Interviewer: This site mixes exposed hydrophobic side chains and prolines with aspartates and arginines. How does a binder cover the greasy parts without stranding a charge? The target is an archaeal PIN family protein, the putative toxin of a toxin-antitoxin system.

Its sequence is: MNTETNPDVVLDTNVLVSAALSDGPPYEILSLAEERRIISVTSQPILAELRDVLTRDRLPFTDEQVTDLTAKVSTMSRVIDPDISLTVIDADPDDDKILETAVAGDVEYIVSGDAHLRDLTTHAGIEIYSPTQFLEEIPV

The starting nanobody is: QVQLQESGGGLVQAGGSLRLSCAASGNIYGLDIMGWYRQAPGKEREFVAAIDDDGSTFYADSVKGRFTISRDNAKNTVYLQMNSLKPEDTAVYYCASILNDYWGQGTQVTVSS

This is the structural model for those sequences.
């Protein structure tokens, strides 16, 4: 557990994508990470998923916008490579990378818009919030 | 699995309004960013609008100021209010989960001069 006042947080891919689309709560949380008010913890699997989602035909991002966002997230975050086979974590297979990163990073929070993850509320001592809940509950 | 069903399409004169609905059913967890897309005959499908679980919205430049996306979580329904319609808005409109591969079957919107 981080003993400093700036919490370690994993931002789910959906939060990162929403932050690119509009300036609502996910955008505000990304701004907090840019300002070092929270410490973003991420991993290569999450960065790879972010890149994949941003380049899909259904989203109107240019190659430059994809590159700029993924570089920003990578450079502002503590990037870890989970070196654990998380046989104890068995959530949604599509979300395993989020939980694996959070456990391996020993973070305090996960922020996700995914109802499946949020319905867990906590996992391995890590609290899971929606973007709006995070902004309401965590004084910054 | 999730099923998405669009409704509200039809024929309308230029300058008119329509409201599209997208009802989601089935196993609905995982649907955090919803969107509207459209496809005119002979053209590629294009993005129209998106809304996330927190209610934040994003619009294609071609519809900004004329279209409004909204959602009613109690009804598991997403809406697209289309005002000041133009003939170039004529297309089949699709509802989709942006992060997942769930699509509706589409509803036709035809805007006449």
């Amino acid at each position: 557990m981080n003993t400093e006042t700036n919490p370690d947080v994993v931002l789910d891919t959906n939060v990162l994508v929403s932050a690119a689309l509009s300036d609502g709560p996910p955008y505000e949380i990304l701004s907090l990470a840019e300002e070092r008010r929270i410490i973003s913890v991420t991993s290569q699997p999450i960065l790879a998923e972010l890149r994949d989602v941003l380049t899909r035909d259904r989203l109107p991002f240019t190659d430059e916008q994809v590159t700029d966002l993924t570089a920003k997230v990578s450079t502002m975050s503590r990037v870890i490579d989970p070196d654990i086979s998380l046989t104890v974590i068995d959530a949604d297979p599509d979300d395993d990378k989020i939980l694996e990163t959070a456990v391996a990073g020993d973070v305090e929070y996960i922020v996700s818009g995914d109802a499946h993850l949020r319905d867990l509320t906590t996992h391995a001592g890590i609290e899971i919030y929606s973007p709006t809940q995070f902004l309401e509950e965590i004084p910054v | 699995q999730v099923q998405l069903q669009e409704s509200g399409g039809g024929l309308v004169q230029a300058g008119g309004s329509l409201r599209l609905s997208c009802a989601a059913s089935g196993n609905i967890y995982g649907l955090d960013i919803m969107g509207w897309y459209r496809q005119a005959p002979g053209k590629e499908r294009e993005f129209v609008a998106a809304i996330d679980d927190d209610g934040s919205t994003f619009y294609a430049d071609s519809v900004k100021g004329r279209f409004t996306i909204s959602r009613d979580n109690a009804k598991n329904t997403v809406y697209l209010q289309m005002n000041s319609l133009k003939p170039e808005d004529t297309a089949v409109y699709y509802c989709a989960s942006i992060l997942n591969d769930y699509w509706g079957q589409g509803t036709q919107v035809t805007v006449s001069s």

Designer: It has to match both shape and polarity. The structures and binding changes here all come from computed predictions for each variant, not from measurements. Numbering runs sequentially along each chain, with no antibody scheme, and each step modifies the parent, the best design so far.

Interviewer: What comes of D52E with F58G, in CDR2?

Designer: The pair is predicted to diminish binding sharply. In the parent, Asp52 grazes the target's Ser18 and Pro26, while Phe58 rests against its Leu21 and Pro60. The variant cannot be placed reliably. Removing the ring plausibly uncovers a hydrophobic patch, but the longer acid may also contribute.

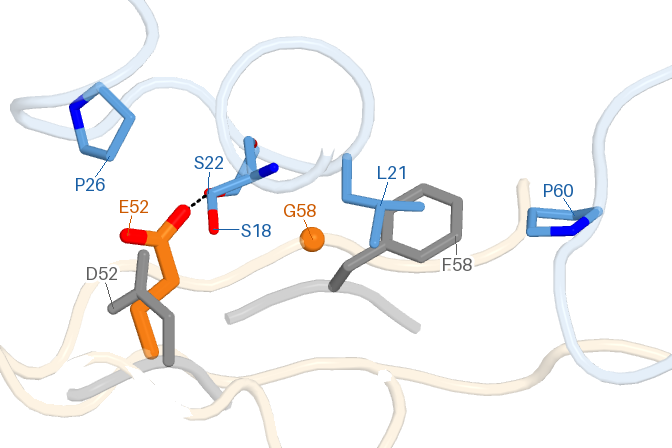
D52E and F58G near target Ser18, Leu21 and Pro60, with old side chains gray, new ones orange and target residues blue. The close-ups each come from a single predicted structure, whose polar contacts are dashed; the text goes by what most predictions agree on, which may be fewer bonds.

Interviewer: And G30Y in CDR1 with L99E in CDR3?

Designer: This variant is expected to be a weaker binder. The parent's Gly30 backbone hydrogen-bonds to target Asp114, and Leu99 lies against target Asn14 and Val53. No dependable arrangement emerges afterward, so crowding by tyrosine and the cost of burying glutamate are only possible explanations.

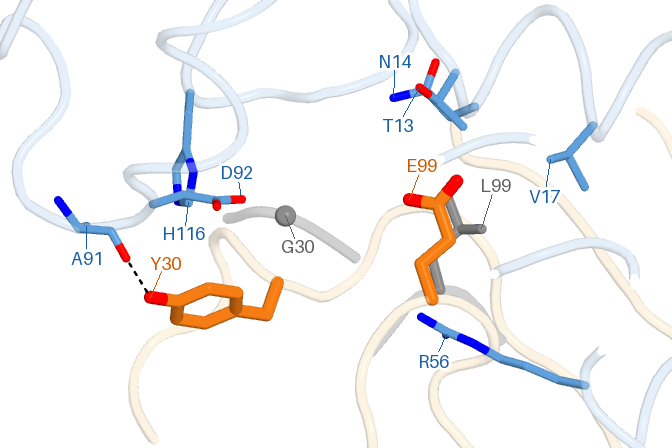
L99E and G30Y with target Asn14, Val17, Arg56 and His116.

Interviewer: What about Y29H with L99V, in the same loops?

Designer: Together they are predicted to boost binding greatly, and both carry forward. Tyr29 touches target Ala115 and His116, whereas His29 keeps only His116. Val99 preserves leucine's contacts, including a backbone hydrogen bond to target Arg56, and binder Ile33 now reaches target Ser18. Smaller side chains may let the loops settle better, though these modest changes hardly explain so large a gain.

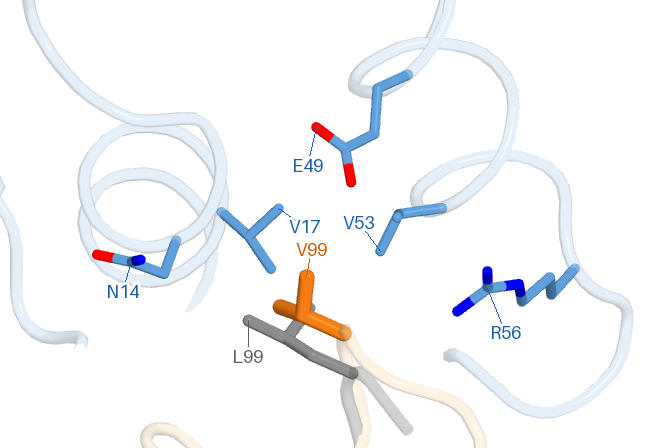
L99V beside target Asn14, Val53 and Arg56.

Interviewer: How does that parent respond to H29Q and I98Y?

Designer: A much weaker binder is expected. Beforehand, His29 meets target His116, while Ile98 in CDR3 leans on target Leu59 and bonds through its backbone to target Arg56. The variant's placement is uncertain. Tyrosine may be too bulky beside Leu59, but its effect cannot be separated from the loss of histidine.

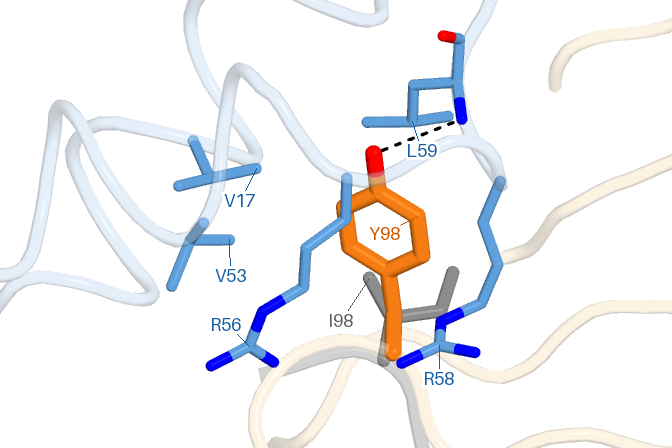
I98Y among target Val53, Arg56 and Leu59.

Interviewer: What do D32Q in CDR1 and D53S in CDR2 do?

Designer: They are predicted to boost binding, giving a new parent. Asp32 only brushes target Asn14. Gln32 sits against it and hydrogen-bonds to the target's Asp12 and Gly113 backbone. Ser53 gives up aspartate's salt bridge to target Arg118 and just skims Gly113. Hydrogen bonds also appear from the binder's Ile33 backbone to Asn14, and from its Asn100 to target Asp94. A neutral amide probably suits these acidic surroundings better than a carboxylate, though neither replacement is isolated.

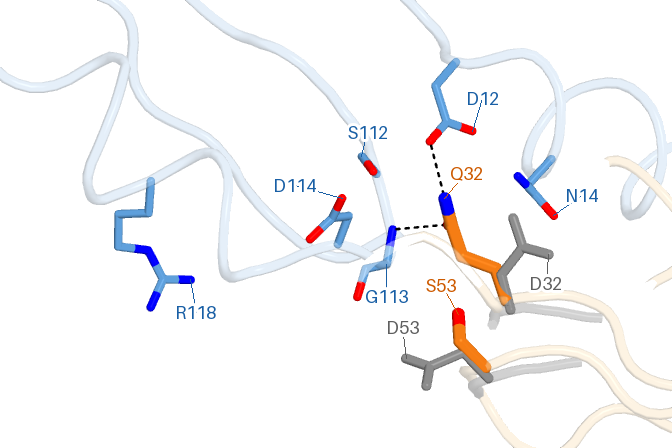
D32Q and D53S with target Asp12, Asn14, Gly113 and Arg118.

Interviewer: And S53N on its own?

Designer: Predicted binding is essentially unchanged, so serine stays. Asn53 turns the glancing contact with target Gly113 into a hydrogen bond to its backbone, while binder His29 loses contact with target Asp114. The new bond may merely repay the cost of displacing water.

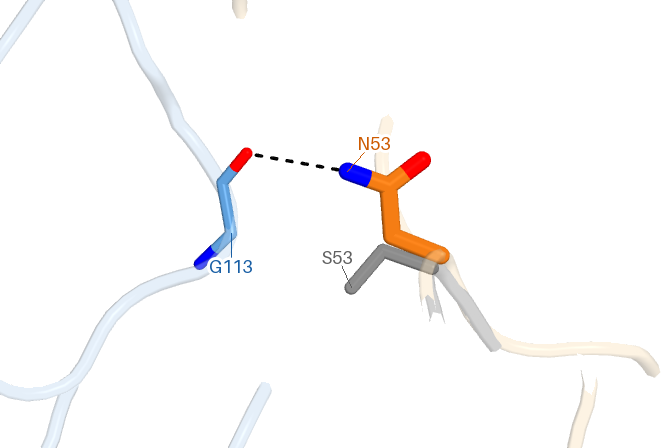
S53N next to target Gly113.

Interviewer: What happens with D54S in CDR2 and V99A?

Designer: The variant is expected to bind about as well, and the parent stands. Asp54 touches target Pro131 and hydrogen-bonds to target Thr132, while Ser54 meets target Pro25 instead. Ala99 keeps the target's Val53 but lets go of its Asn14, Val17 and Arg56. The recently gained bonds from binder Ile33 and Asn100 also disappear. The contacts do not explain why this costs so little.

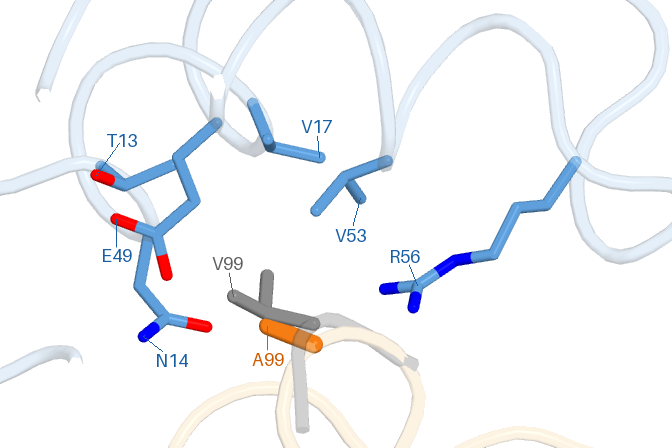
V99A with target Asn14, Val17, Val53 and Arg56.

Interviewer: Suppose CDR3 takes I98E and D101Y.

Designer: That is predicted to diminish binding severely. In the parent, Ile98 covers target Leu59, and Asp101 forms a salt bridge with target Arg56, although it lies near the like-charged target Asp57. The variant has no trustworthy placement. A carboxylate would plausibly be a poor partner for leucine, but this step alone cannot apportion the loss.

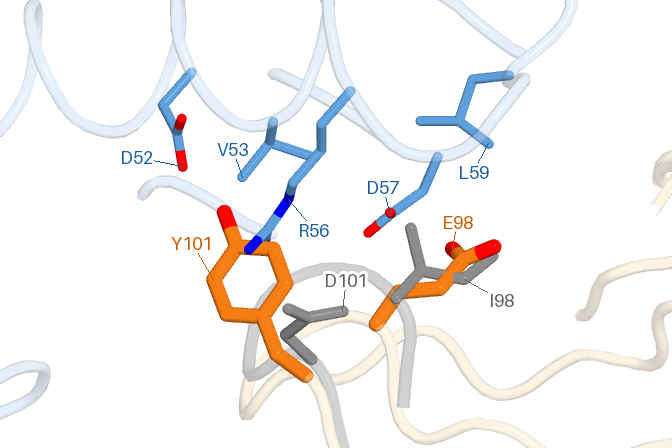
D101Y and I98E laid onto the parent's pose, near target Arg56, Asp57 and Leu59.

Interviewer: How about D52Q with F58I?

Designer: The result is expected to be a far weaker binder. Asp52 hydrogen-bonds to target Ser18 in this parent, and Gln52 keeps that bond while adding target Ser22. Ile58, however, holds target Leu21 without reaching Pro60 as phenylalanine does. Binder Ile33 loses its backbone bond, and binder Asp54 leaves target Pro131. Extra hydrogen bonding apparently cannot offset the poorer fit.

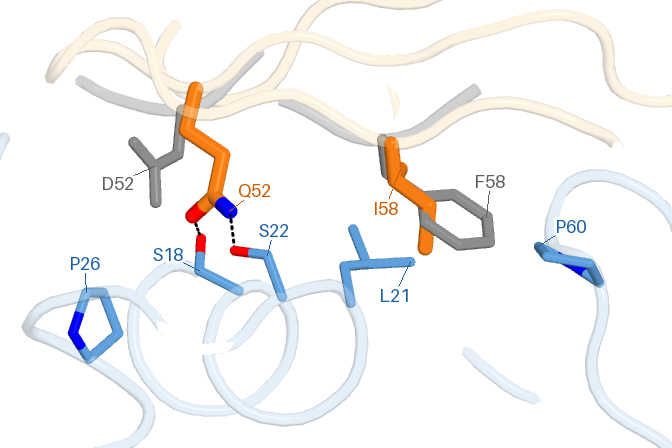
D52Q and F58I with target Ser18, Leu21, Ser22 and Pro60.

Interviewer: What does D101Y do alone?

Designer: It leaves predicted binding about level and is not kept. Tyr101 trades the salt bridge for contact with target Arg56 and Arg58, so that charge pair seems dispensable. Since the parent is the same, this points to I98E as the damaging replacement in the earlier combination.

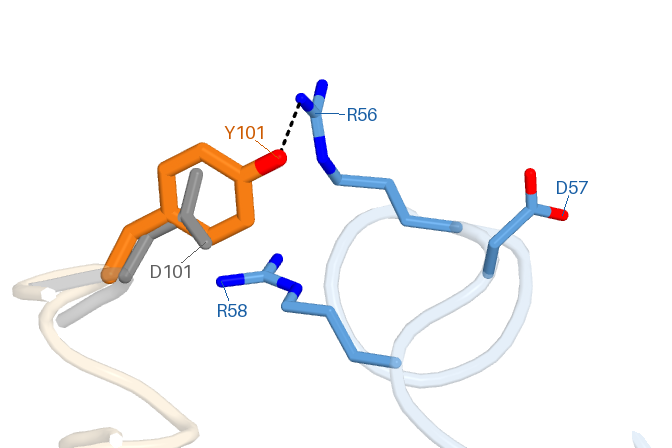
D101Y beside target Arg56, Asp57 and Arg58.

Interviewer: And Q32T with D101H?

Designer: No appreciable change in binding is predicted, and the parent remains. Thr32 touches target Asn14, Gly113 and Asp114 without glutamine's hydrogen bonds. His101 loses the salt bridge but hydrogen-bonds to target Asp57, where aspartate faces a like charge, and binder His29 gains a bond to target Asp119. Gains and losses may cancel.

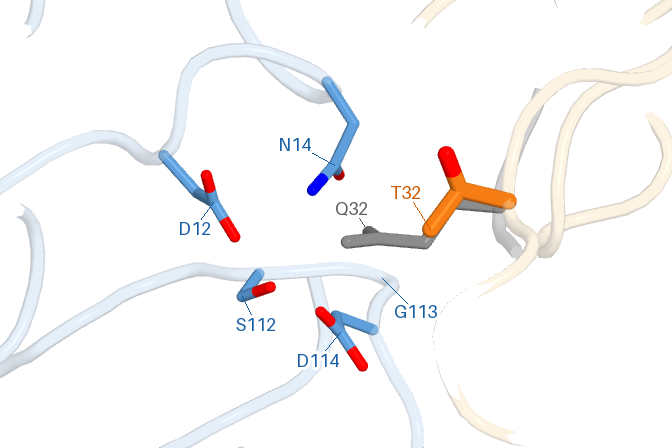
Q32T near target Asp12, Asn14, Gly113 and Asp114.

Interviewer: What follows from Q32F and F58V?

Designer: These are predicted to diminish binding greatly. Phe32 lies against target Asn14, Ser18 and Gly113, but its ring cannot supply glutamine's hydrogen bonds. Val58, like isoleucine, retains target Leu21 and loses Pro60. Either a greasy ring in a polar spot or a partly uncovered hydrophobic patch could be responsible.

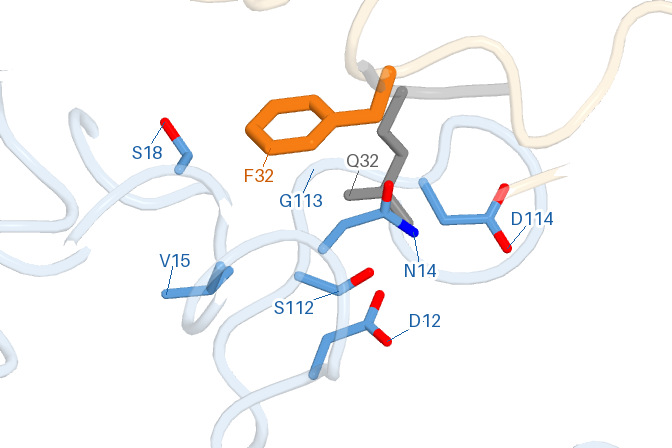
Q32F among target Asp12, Asn14, Ser18 and Gly113.

Interviewer: What about D54E by itself?

Designer: This one is expected to be a stronger binder, and it becomes the parent. Glu54 keeps aspartate's contacts with the target's Pro131 and Thr132, adds a hydrogen bond to the Thr132 backbone, and reaches its Pro25 and Pro26. With charge unchanged, the likely benefit is the extra methylene, which offers reach and some nonpolar surface for the proline rings.

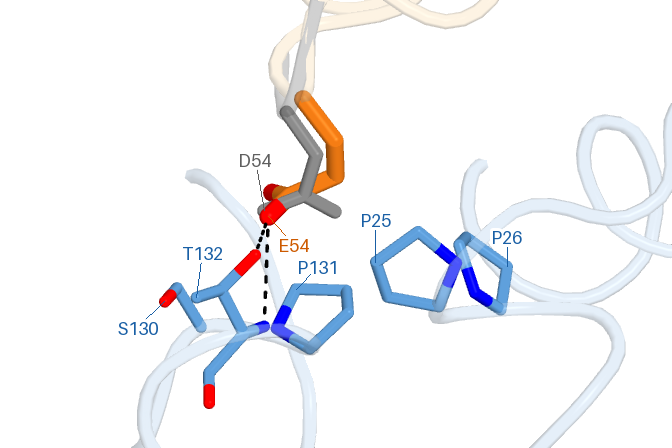
D54E with target Pro25, Pro26, Pro131 and Thr132.

Interviewer: How do D52E and F58W fare on that parent?

Designer: They are predicted to diminish binding steeply. Glu52 loses aspartate's hydrogen bond to target Ser18 and scarcely meets it. Trp58 still spans target Leu21 and Pro60, but binder His29 and Ile33 lose their hydrogen bonds to target Asp114 and Asn14, respectively. Covering the patch seems insufficient when larger side chains disturb the fit elsewhere.

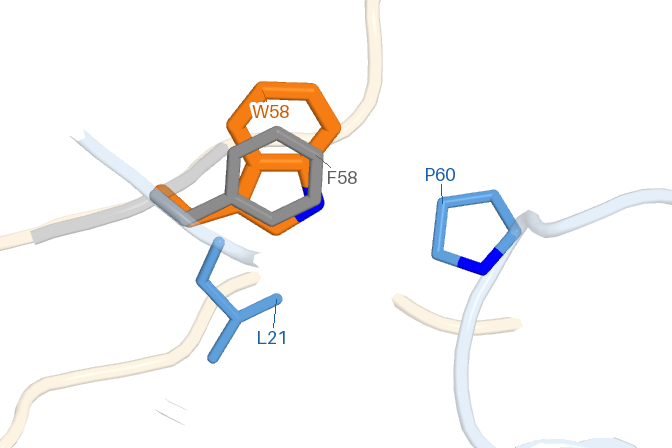
F58W against target Leu21 and Pro60.

Interviewer: And D52N with V99A?

Designer: A weaker binder is expected. Asn52 touches target Ser18 without the hydrogen bond. Ala99 keeps target Val53 and gains backbone bonds to target Arg56 and Asp57, but leaves target Asn14, which also loses its bond to binder Ile33. Alanine is tolerated in an earlier pairing, so suspicion falls on Asn52, though the parent differs.

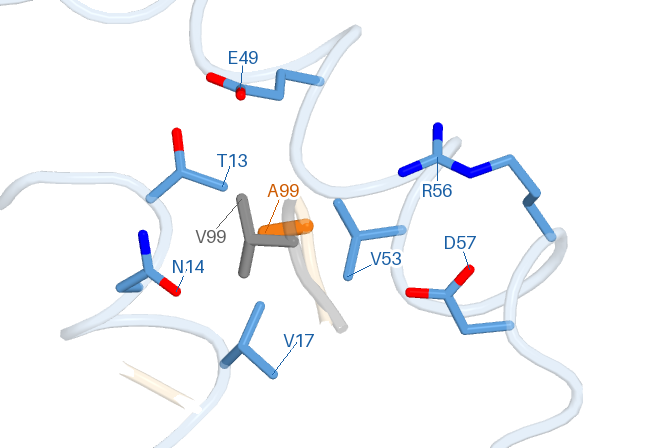
V99A near target Asn14, Val53, Arg56 and Asp57.

Interviewer: What is the effect of Q32D with E54H?

Designer: The combination is expected to be a much weaker binder. Asp32 stays against target Asn14 and Gly113 but lacks glutamine's hydrogen bonds, and it returns a negative charge to an acidic neighbourhood. His54 keeps the target's Pro131 and Thr132 while losing its Pro25, Pro26 and the Thr132 backbone bond. Both replacements may contribute.

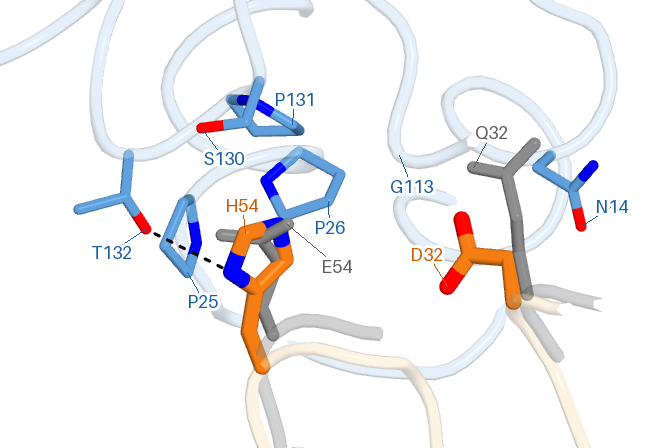
E54H and Q32D with target Asn14, Pro25, Gly113, Pro131 and Thr132.

Interviewer: And D52Y with N100F, in CDR3?

Designer: This step is predicted to diminish binding markedly. Tyr52 spreads across target Asn14, Ser18, Pro26 and Pro131 but forfeits the Ser18 hydrogen bond, while binder Glu54 leaves target Pro25 and Pro26. Phe100 gives up asparagine's bond to target Asp94 and only grazes Asn14. The rings appear to sacrifice specific polar pairings, and tyrosine may crowd Glu54.

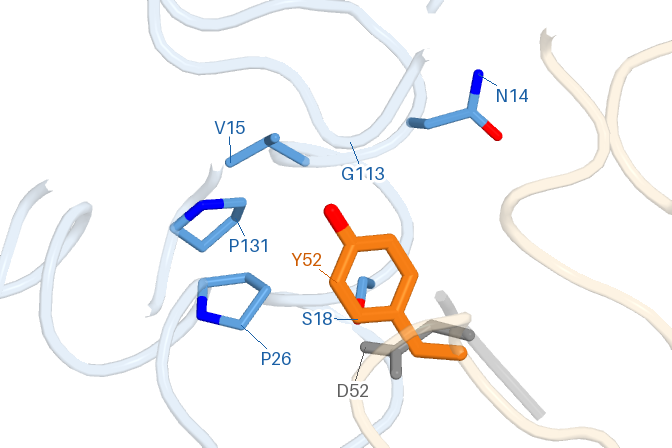
D52Y among target Asn14, Ser18, Pro26 and Pro131.

Interviewer: Which design comes out best overall?

Designer: The one carrying Y29H, D32Q, D53S, D54E and L99V. It is expected to be a far stronger binder than the start, and its interface is modelled with confidence.

Its sequence is: QVQLQESGGGLVQAGGSLRLSCAASGNIHGLQIMGWYRQAPGKEREFVAAIDSEGSTFYADSVKGRFTISRDNAKNTVYLQMNSLKPEDTAVYYCASIVNDYWGQGTQVTVSS

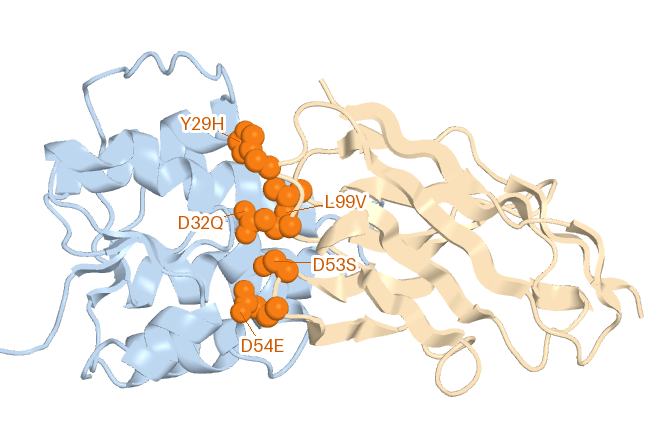
The whole final complex, with the target pale blue, the binder pale orange and side chains that differ from the start as orange spheres.

Interviewer: So what does this target want from a binder?

Designer: The predictions favor hydrophobic cover over the target's Leu21, Leu59 and Pro60, supplied by binder Phe58, Ile98 and framework Phe47. Binder Ile33 lies on target Val17, a compact Val99 meets target Val53, and framework Tyr37 bonds to the target's Arg58 backbone.

Around these, they favor polar side chains of suitable length. Pairing binder with target, that means His29 at Asp114 and His116, a neutral Gln32 at Asp12 and Gly113, a short Asp52 at Ser18, and Asn100 at Asp94. Binder Glu54, reaching the target's prolines and Thr132, is the only gain traced to a single replacement. Binder positions 53 and 101 look more permissive.

They disfavor acids at binder positions 32, 98 and 99, added rings at 30, 32, 98 and 100, and departures from Asp52 or Phe58. Most of those warnings rest on paired replacements, so they apply more firmly to the combinations than to any one residue.